An antibody Fv against a Chondromyces cold-shock domain

An arginine stands out from a strand of the target, a CSD domain-containing protein from Chondromyces, with aromatic and aliphatic side chains nearby and a glutamate on a neighboring loop. The structures here are models, so every effect on binding is a prediction and none is a measurement.

Target sequence: MATGTVFYFSKDKGMGVIKQDGDDAQVRVLAADIEEPETKHLITGQKVEFEVSAGAEALRALNVRVV

Starting Fv: VH: EVQLLESGGGLVQPGGSLRLSCAASGFTFGEYYMSWVRQAPGKGLEWVSAISPDGSSTYYADSVKGRFTISRDNSKNTLYLQMNSLRAEDTAVYYCARGSDIDFLQIFLWGRGTLVTVSS VL: QSVLTQPPSVSAAPGQKVTISCSGSSSNGGLFFVSWYQQLPGTAPKLLIYDNNMRPSGIPDRFSGSKSGTSATLGITGLQTGDEADYYCGTYDFGTDSLVFGGGTKLTVL

Computed backbone of the complex, before any changes:
Amino acid sequence: MATGTVFYFSKDKGMGVIKQDGDDAQVRVLAADIEEPETKHLITGQKVEFEVSAGAEALRALNVRVV
Amino acid sequence: EVQLLESGGGLVQPGGSLRLSCAASGFTFGEYYMSWVRQAPGKGLEWVSAISPDGSSTYYADSVKGRFTISRDNSKNTLYLQMNSLRAEDTAVYYCARGSDIDFLQIFLWGRGTLVTVSS
Amino acid sequence: QSVLTQPPSVSAAPGQKVTISCSGSSSNGGLFFVSWYQQLPGTAPKLLIYDNNMRPSGIPDRFSGSKSGTSATLGITGLQTGDEADYYCGTYDFGTDSLVFGGGTKLTVL
């Protein structure tokens, strides 16, 4: 389980960037991977918990929750 | 064994049209975002267009919007670029380019390119 | 519209180290997922670095990438004459939903 801050999210494209806590790594977040039941978008500055995809060339946040 | 092979380039007059093709082999074509990137002679790289794995989303640089159409046929492992209303500034080598399975932000595989010359 | 600035050229002797800078502003105040590409004379580009500092399989560790704020750097150590090429940085512009490349840097190995 990882934590980070939403750096940017585009509602129109359903994609954004999380700045991961600790190492400041940039991780992609997709609307489909957001766990919020009513919304499939995030807002810059939100704190999130997530899992990082294993073995992928591009790192991706899964099961993303606002905390 | 993994390859992207472009074809369809050539000489065309301004206002004309060309269709570029890119044959993919050695990987599961339908899982990836694909792009076209061009390079004018003696110049740098310019991203032109991208398409999602299933073809449902397309993206264009402002310089080609309304004139170029990207498409794909996953049953034939082929990417296309229809170029209409060609201008002299469209003269370039056009590269077929593979992104990742989740976006087109970075290019992981490049073709050899095909030259398009737009000249009177 | 983002602009990525690279020096037009750099040079160093065989065995030396060189760095190539990539500076820019994006609509969102930073560089995202910086990539670096090598283009040998007369050939297609090849990916050297993705996600700011990751090397794809087959790229030797004498190539390295780093990013800080609005600046990114490609480092090349142990220079070889075969490293003579043009080098391009790339990033995503969330404001225009486009992939943006730097203007390129010609590396000469003297």
């Amino acid at each position: 389980m990882a934590t980070g801050t939403v750096f940017y999210f585009s509602k129109d494209k359903g994609m954004g960037v999380i700045k991961q806590d600790g190492d400041d790594a940039q991780v992609r977040v997709l609307a489909a991977d957001i766990e919020e039941p009513e919304t499939k978008h995030l807002i810059t500055g939100q704190k999130v918990e997530f899992e990082v995809s294993a073995g992928a060339e591009a790192l991706r946040a899964l099961n993303v929750r606002v905390v | 064994e993994v390859q992207l092979l472009e074809s369809g380039g050539g000489l065309v007059q301004p206002g004309g049209s060309l269709r570029l093709s890119c044959a993919a082999s050695g990987f599961t074509f339908g899982e990836y975002y694909m792009s076209w990137v061009r390079q004018a002679p003696g110049k740098g790289l310019e991203w032109v267009s991208a398409i999602s794995p299933d073809g449902s989303s397309t993206y264009y640089a402002d310089s080609v919007k309304g004139r170029f159409t990207i498409s794909r046929d996953n049953s034939k492992n082929t990417l296309y670029l229809q170029m209409n209303s060609l201008r002299a500034e469209d003269t370039a080598v056009y590269y077929c380019a593979r992104g990742s399975d989740i976006d087109f932000l970075q290019i992981f595989l490049w073709g050899r390119g095909t030259l398009v010359t737009v000249s009177s | 519209q983002s602009v990525l600035t690279q020096p037009p050229s750099v040079s160093a002797a065989p065995g030396q180290k060189v760095t190539i800078s990539c500076s820019g502003s994006s609509s969102n105040g930073g560089l995202f997922f910086v990539s670096w590409y090598q283009q040998l004379p007369g050939t297609a580009p090849k990916l050297l670095i993705y996600d700011n500092n990751m090397r794809p399989s087959g790229i030797p560790d004498r190539f390295s990438g780093s990013k800080s704020g609005t600046s990114a750097t490609l480092g090349i150590t142990g220079l070889q004459t075969g490293d003579e090429a043009d080098y391009y940085c790339g990033t995503y512009d969330f404001g225009t939903d486009s992939l943006v490349f730097g203007g390129g840097t010609k590396l000469t190995v003297l």

Numbering is sequential along each chain. HC and LC mark the antibody's heavy and light chains, and residues with neither label belong to the target.

The arginine, Arg28, starts out in salt bridges with HC Asp103 and LC Asp51, flanked by HC Ile102 and LC Phe33. LC Phe32, LC Phe94 and HC Leu105 cover the patch formed by Phe7, Tyr8, Met15 and Val17. LC Asp97 pairs with Lys13, while HC Phe108 and LC Tyr50 lie against Glu57. This design is the initial running best.

The first candidate changes LC Phe32 to Val and LC Asp51 to Ala, and is predicted to weaken binding. The valine in CDR-L1 still reaches Phe7 and Val17, but the alanine in CDR-L2 cannot keep the salt bridge to Arg28. The pose shifts, and the backbone of LC Leu31 loses its hydrogen bond to Gln26. The missing charge is a plausible cause, though the two changes are not separated.

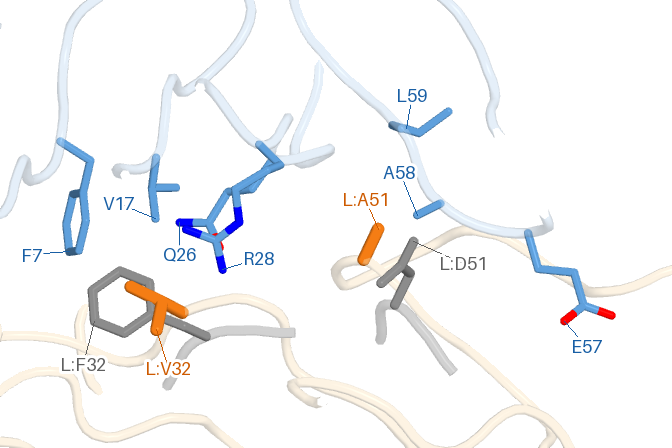
LC Phe32 to Val and LC Asp51 to Ala near Phe7, Val17 and Arg28, with old side chains gray, new ones orange and target residues blue. These views use one predicted model apiece and draw its polar contacts as dashes; the discussion ignores those that don't recur across predictions.

HC Ser100 to Asn, in CDR-H3, is computed to be favorable. The serine only grazes Ala58, whereas the longer amide hydrogen-bonds to the backbone of Glu57. LC Tyr50 also gains a bond to the backbone of Ala56. Securing this target loop appears to outweigh the loss of contact between HC Leu105 and Met15. This candidate becomes the running best.

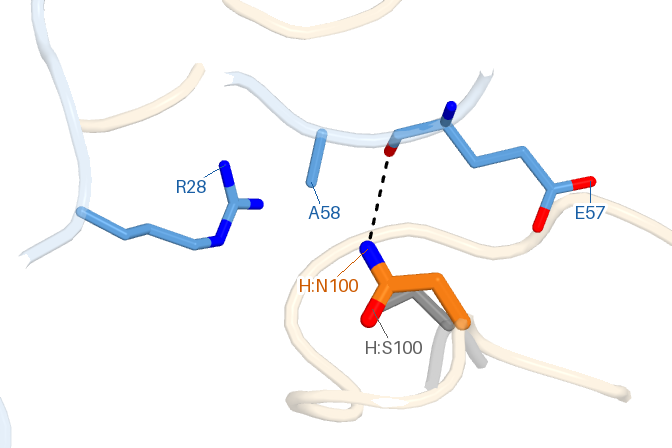
HC Ser100 to Asn, with Arg28, Glu57 and Ala58.

Changing LC Phe33 to His is predicted to weaken binding sharply. The CDR-L1 histidine keeps the backbone hydrogen bond to Gln26 and still lies against Gln26 and Arg28, but it loses Val17. A smaller, more polar ring is probably a poor cover for that nonpolar side chain.

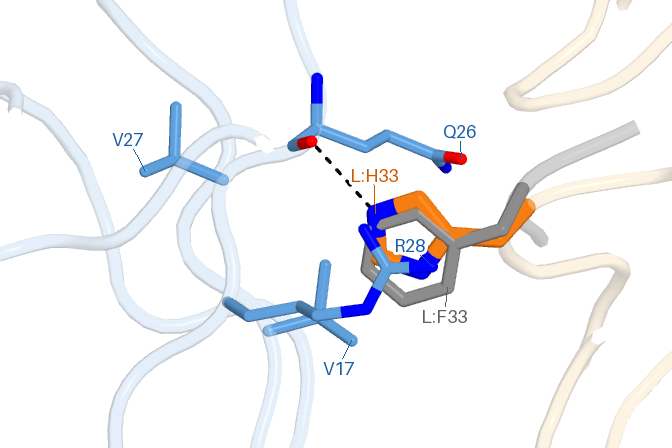
LC Phe33 to His, with Val17, Gln26 and Arg28.

HC Asp103 to Asn, in CDR-H3, is computed to be unfavorable. The neutral amide gives up both the salt bridge and the packing with Arg28, and meets Met15 instead. Since the two side chains are nearly the same shape, the charge is likely what matters.

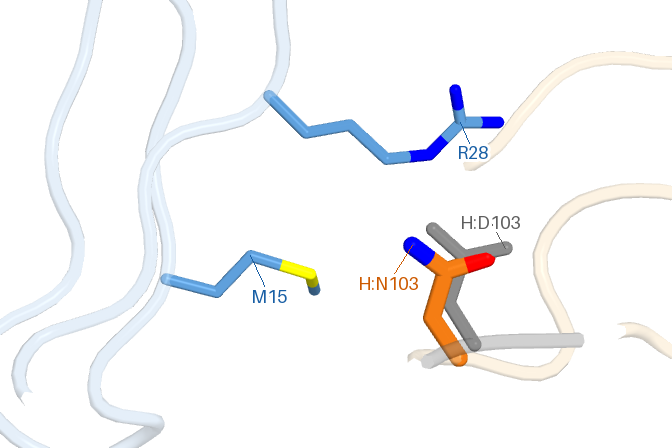
HC Asp103 to Asn, with Met15 and Arg28.

Pairing HC Tyr59 to Phe with LC Asp51 to Thr is predicted to weaken binding. Without its hydroxyl, the CDR-H2 ring no longer rests against Lys13. The threonine merely brushes Gln26 and offers Arg28 no countercharge. Either loss could be responsible, though both candidates lacking LC Asp51 fall behind.

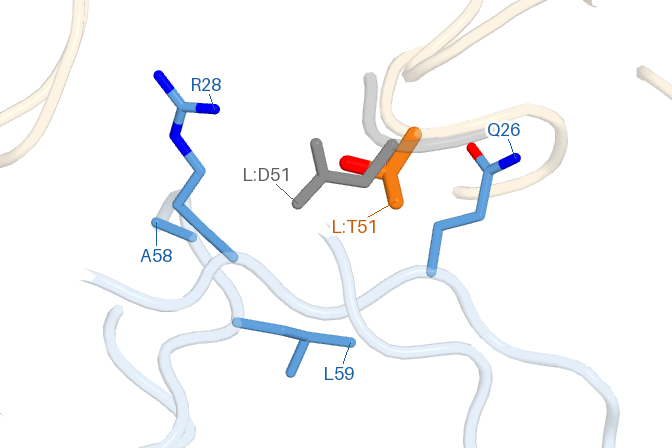
LC Asp51 to Thr, with Gln26, Arg28 and Leu59.

A candidate with LC Phe32 to Val and LC Met54 to Arg is predicted to strengthen binding. The valine keeps Phe7 and trades Val17 for Gln26. In CDR-L2, the methionine has no lasting contact, while the arginine skims Gly55, Ala56, Ala58 and Leu59, bringing positive charge toward the loop that carries Glu57. HC Leu105 also regains Met15. Neither change can be credited alone, but the valine is evidently tolerated, which points to LC Asp51 to Ala as the earlier liability. Both changes join HC Asn100 in the running best.

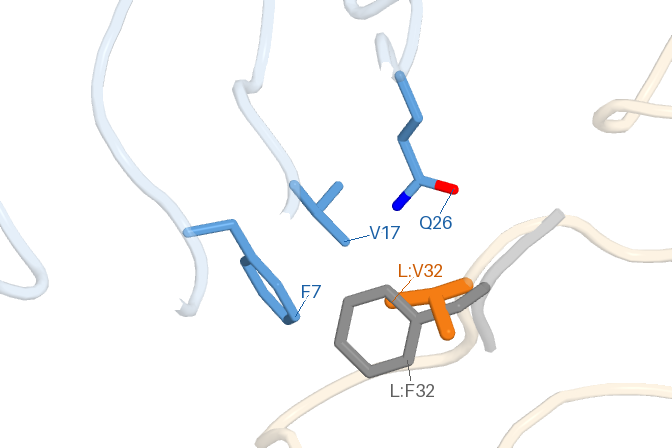
LC Phe32 to Val, with Phe7, Val17 and Gln26.

Together, HC Asp101 to Asn and HC Leu105 to Asp are computed to be strongly unfavorable. Both sit in CDR-H3, where HC position 101 makes no persistent target contact with either side chain. At HC position 105, nonpolar contact with Met15 gives way to a salt bridge with Arg28, which does not rescue the pair.

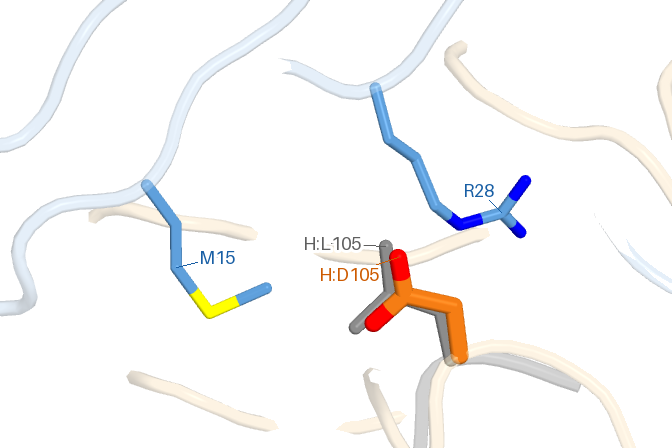
HC Leu105 to Asp, with Met15 and Arg28.

Binding is predicted to weaken with LC Phe33 to Ile and LC Asp97 to Glu. The isoleucine keeps contact with Val17, Gln26 and Arg28 but loses the backbone hydrogen bond to Gln26, as does LC Leu31. In CDR-L3, the longer glutamate leaves Lys13 and hydrogen-bonds to Tyr8 and Ser10. LC Phe94 gains contacts, while HC Asp103 and HC Leu105 lose packing. Preserving nonpolar character and charge seems insufficient when the shapes differ.

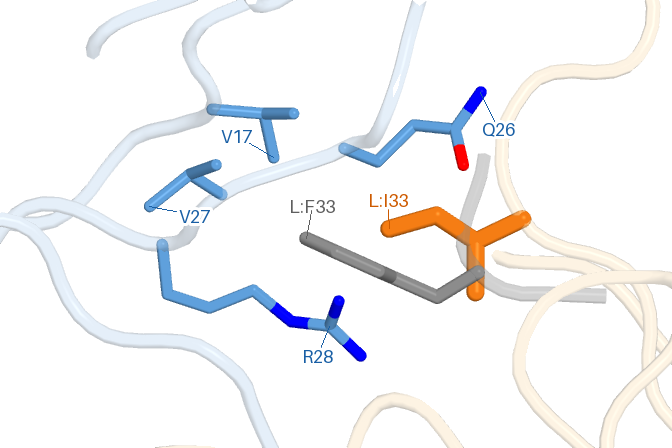
LC Phe33 to Ile, with Val17, Gln26 and Arg28.

The combination of HC Asp103 to His and LC Phe33 to Thr is computed to be highly unfavorable. The model cannot place this Fv reliably, so there are no new contacts to interpret. Removing an acid and an aromatic ring that both meet Arg28 may leave too little to hold the site.

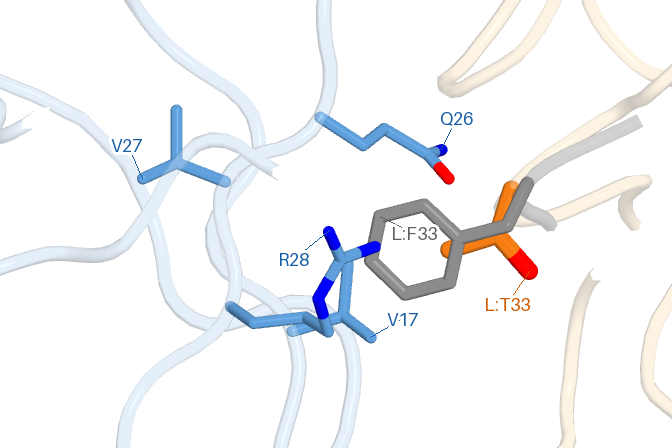
LC Phe33 to Thr, with Val17, Gln26 and Arg28.

HC Asn100 to Asp with HC Asp103 to Trp is predicted to weaken binding. The new aspartate bridges to Arg28 and touches Ala58, while the tryptophan leaves Arg28 for Met15. The arginine thus keeps a CDR-H3 partner, but the hydrogen bonds to the Glu57 and Ala56 backbone disappear. Moving the acid apparently fails to make up for releasing that loop.

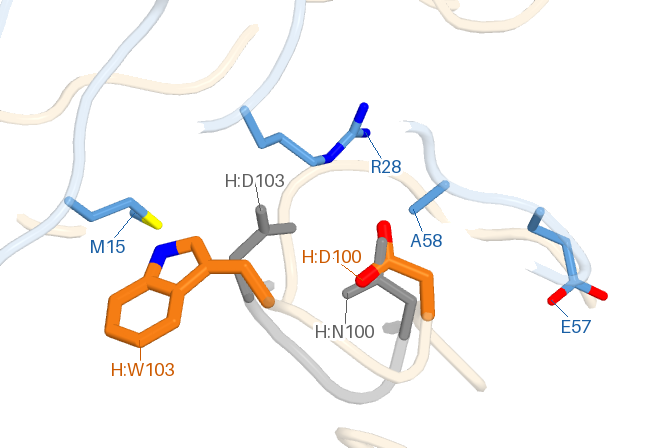
HC Asn100 to Asp and HC Asp103 to Trp, with Met15, Arg28 and Glu57.

On its own, HC Leu105 to Asp is computed to be strongly unfavorable, enough to account for the earlier result alongside HC Asp101 to Asn. Again Met15 is exchanged for a salt bridge to Arg28. The Met15 contact comes and goes in other candidates, so its loss is probably not the whole explanation. Another acid may be costly to bury near an arginine that already has acidic partners.

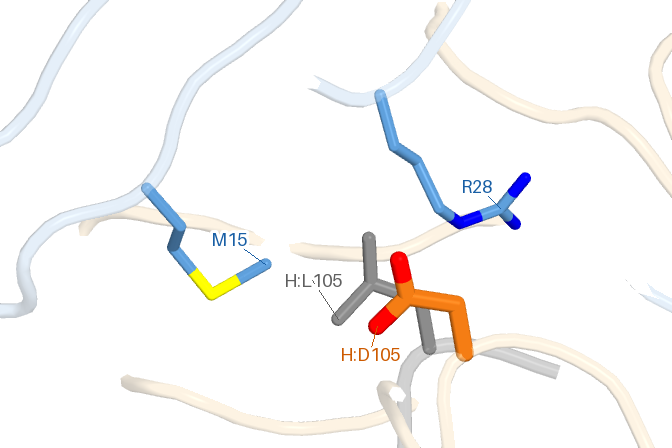
HC Leu105 to Asp, with Met15 and Arg28.

A large weakening of binding is predicted for HC Gln106 to Phe. This CDR-H3 glutamine sits at the fringe of Arg28, and the phenylalanine only grazes Arg28 and Glu57. LC Phe94 picks up Gly16, and HC Leu105 loses Met15. These small shifts do not explain the size of the effect, although a bulky ring might disturb the CDR's shape.

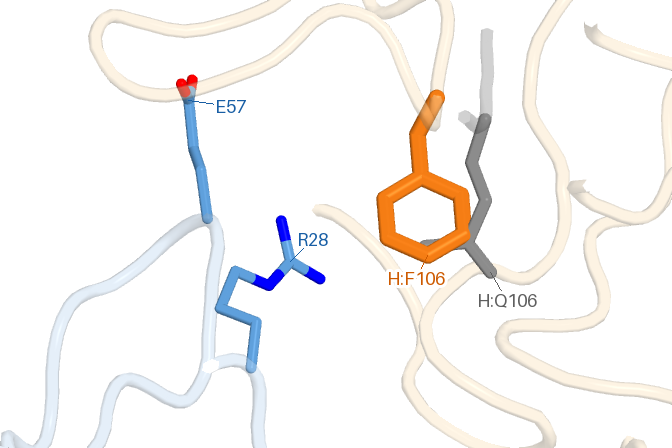
HC Gln106 to Phe, with Arg28 and Glu57.

Returning HC Asn100 to Ser while changing HC Ile102 to Leu is computed to be unfavorable. The serine cannot keep the bond to the Glu57 backbone. The leucine retains Arg28 and Ala58 but swaps Leu30 for Arg60. CDR-L2 gains contacts at Asp24 and Ala25, while LC Leu31 loses its bond to Gln26. The result fits the earlier preference for asparagine and leaves the leucine's own effect unclear.

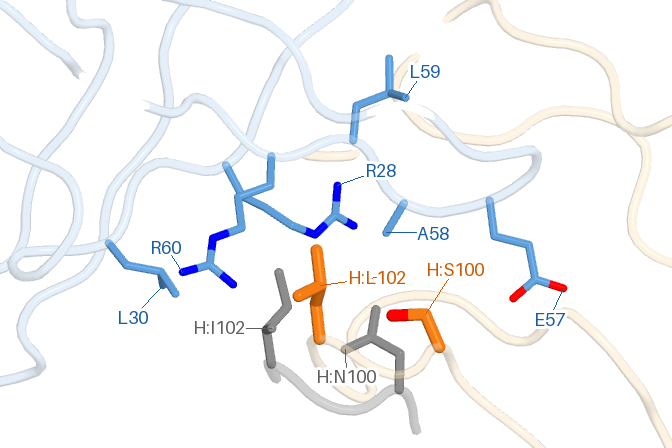
HC Asn100 to Ser and HC Ile102 to Leu, with Arg28, Leu30, Glu57 and Arg60.

With HC Tyr59 to Leu and LC Tyr50 to His, the candidate is predicted to weaken binding. The leucine loses touch with Lys13, as phenylalanine does there. The histidine, a framework residue, stays against Glu57 but drops the hydrogen bond to the Ala56 backbone. Both positions may depend on tyrosine's reach.

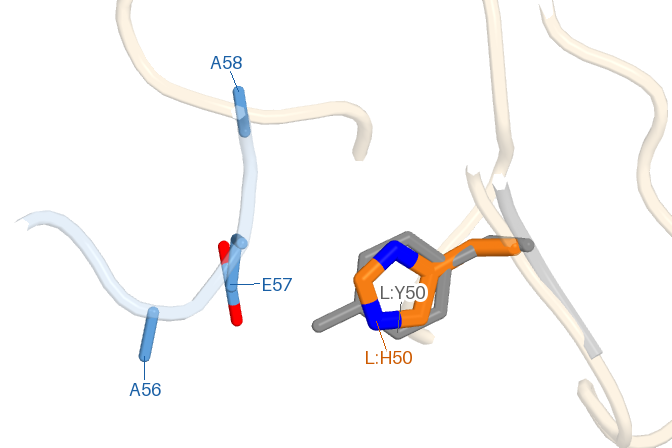
LC Tyr50 to His, with Ala56, Glu57 and Ala58.

HC Phe108 to Ala plus LC Leu31 to Phe is computed to be unfavorable. The CDR-H3 alanine no longer reaches Glu57, and the CDR-L1 phenylalanine loses the backbone bond to Gln26 with nothing in its place. HC Asn100 and LC Tyr50 also let go of Glu57, suggesting that HC Phe108 helps seat that loop, though the light-chain change could contribute.

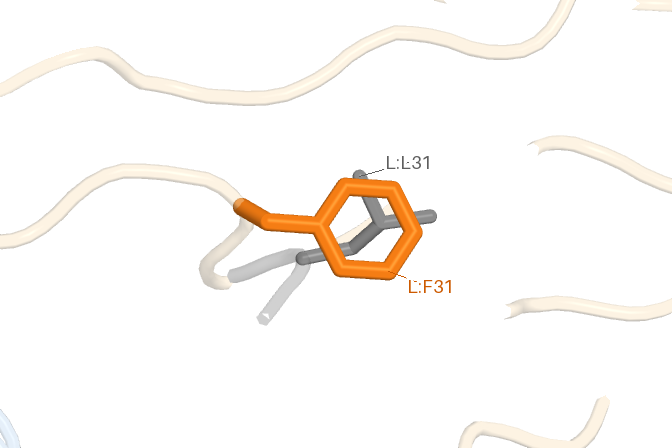
LC Leu31 to Phe, with no target residue near enough to draw.

LC Thr96 to Ser is predicted to leave binding about the same. Neither small hydroxyl side chain engages the target from this CDR-L3 position, so the methyl group probably matters little. The running best keeps threonine.

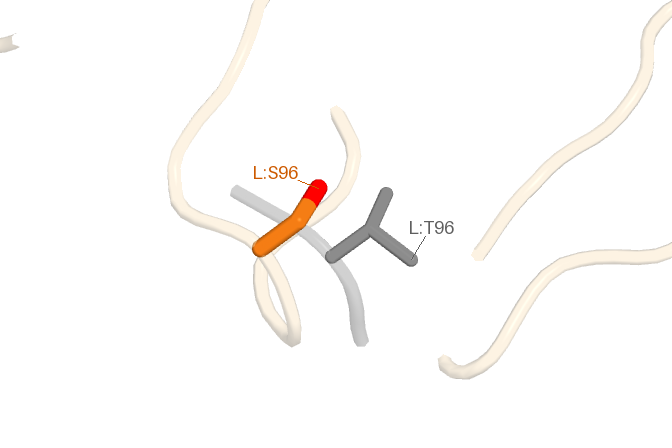
LC Thr96 to Ser, with no target residue close enough to show.

Changing HC Arg98 to Tyr and HC Asn100 to Val is predicted to weaken binding greatly. The arginine, at the base of CDR-H3, forms a salt bridge with Glu57 that the neutral tyrosine cannot make, and valine has no polar group for the Glu57 backbone. HC Ile102 loses Ala58 and LC Leu31 loses Gln26. New CDR-L2 hydrogen bonds to Asp23 and Asp24 evidently do not compensate.

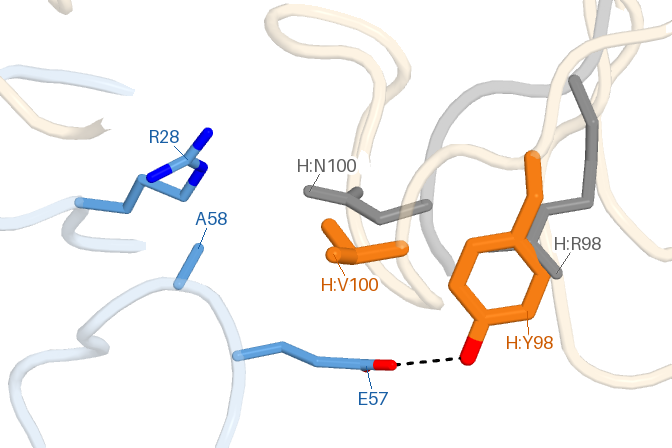
HC Arg98 to Tyr and HC Asn100 to Val, with Arg28, Glu57 and Ala58.

The best design overall carries HC Ser100 to Asn, LC Phe32 to Val and LC Met54 to Arg. It is predicted to bind far better than the starting Fv, with moderate confidence in the modeled interface.

Final Fv: VH: EVQLLESGGGLVQPGGSLRLSCAASGFTFGEYYMSWVRQAPGKGLEWVSAISPDGSSTYYADSVKGRFTISRDNSKNTLYLQMNSLRAEDTAVYYCARGNDIDFLQIFLWGRGTLVTVSS VL: QSVLTQPPSVSAAPGQKVTISCSGSSSNGGLVFVSWYQQLPGTAPKLLIYDNNRRPSGIPDRFSGSKSGTSATLGITGLQTGDEADYYCGTYDFGTDSLVFGGGTKLTVL

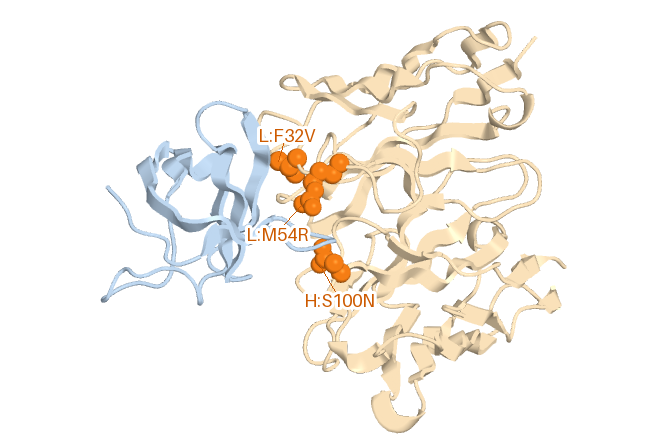
The whole final complex, with the target pale blue, the Fv pale orange and side chains that differ from the start as orange spheres.

The predictions favor a binder that holds both Arg28 and the Glu57 loop. Arg28 suits aspartates at HC 103 and LC 51, with nonpolar flanks from HC Ile102 and LC Phe33, whose ring also covers Val17. The loop suits an amide at HC 100 and a tyrosine hydroxyl at LC 50 for its backbone, and HC Arg98 and HC Phe108 for Glu57 itself. At the edges, the favored design keeps CDR-L1 backbone bonds to Gln26, LC Phe94 over the nonpolar patch, and LC Asp97 and HC Tyr59 at Lys13. It pairs a small nonpolar residue at LC 32 with arginine at LC 54. Many of these preferences rest on paired changes and are less certain for that.

The clearest things to avoid, each predicted to be unfavorable alone, are histidine at LC 33, neutralizing HC Asp103, an acid at HC 105 and phenylalanine at HC 106. The models give no support to seeking another salt bridge to Arg28 at the expense of nonpolar packing or the hydrogen bonds to the loop.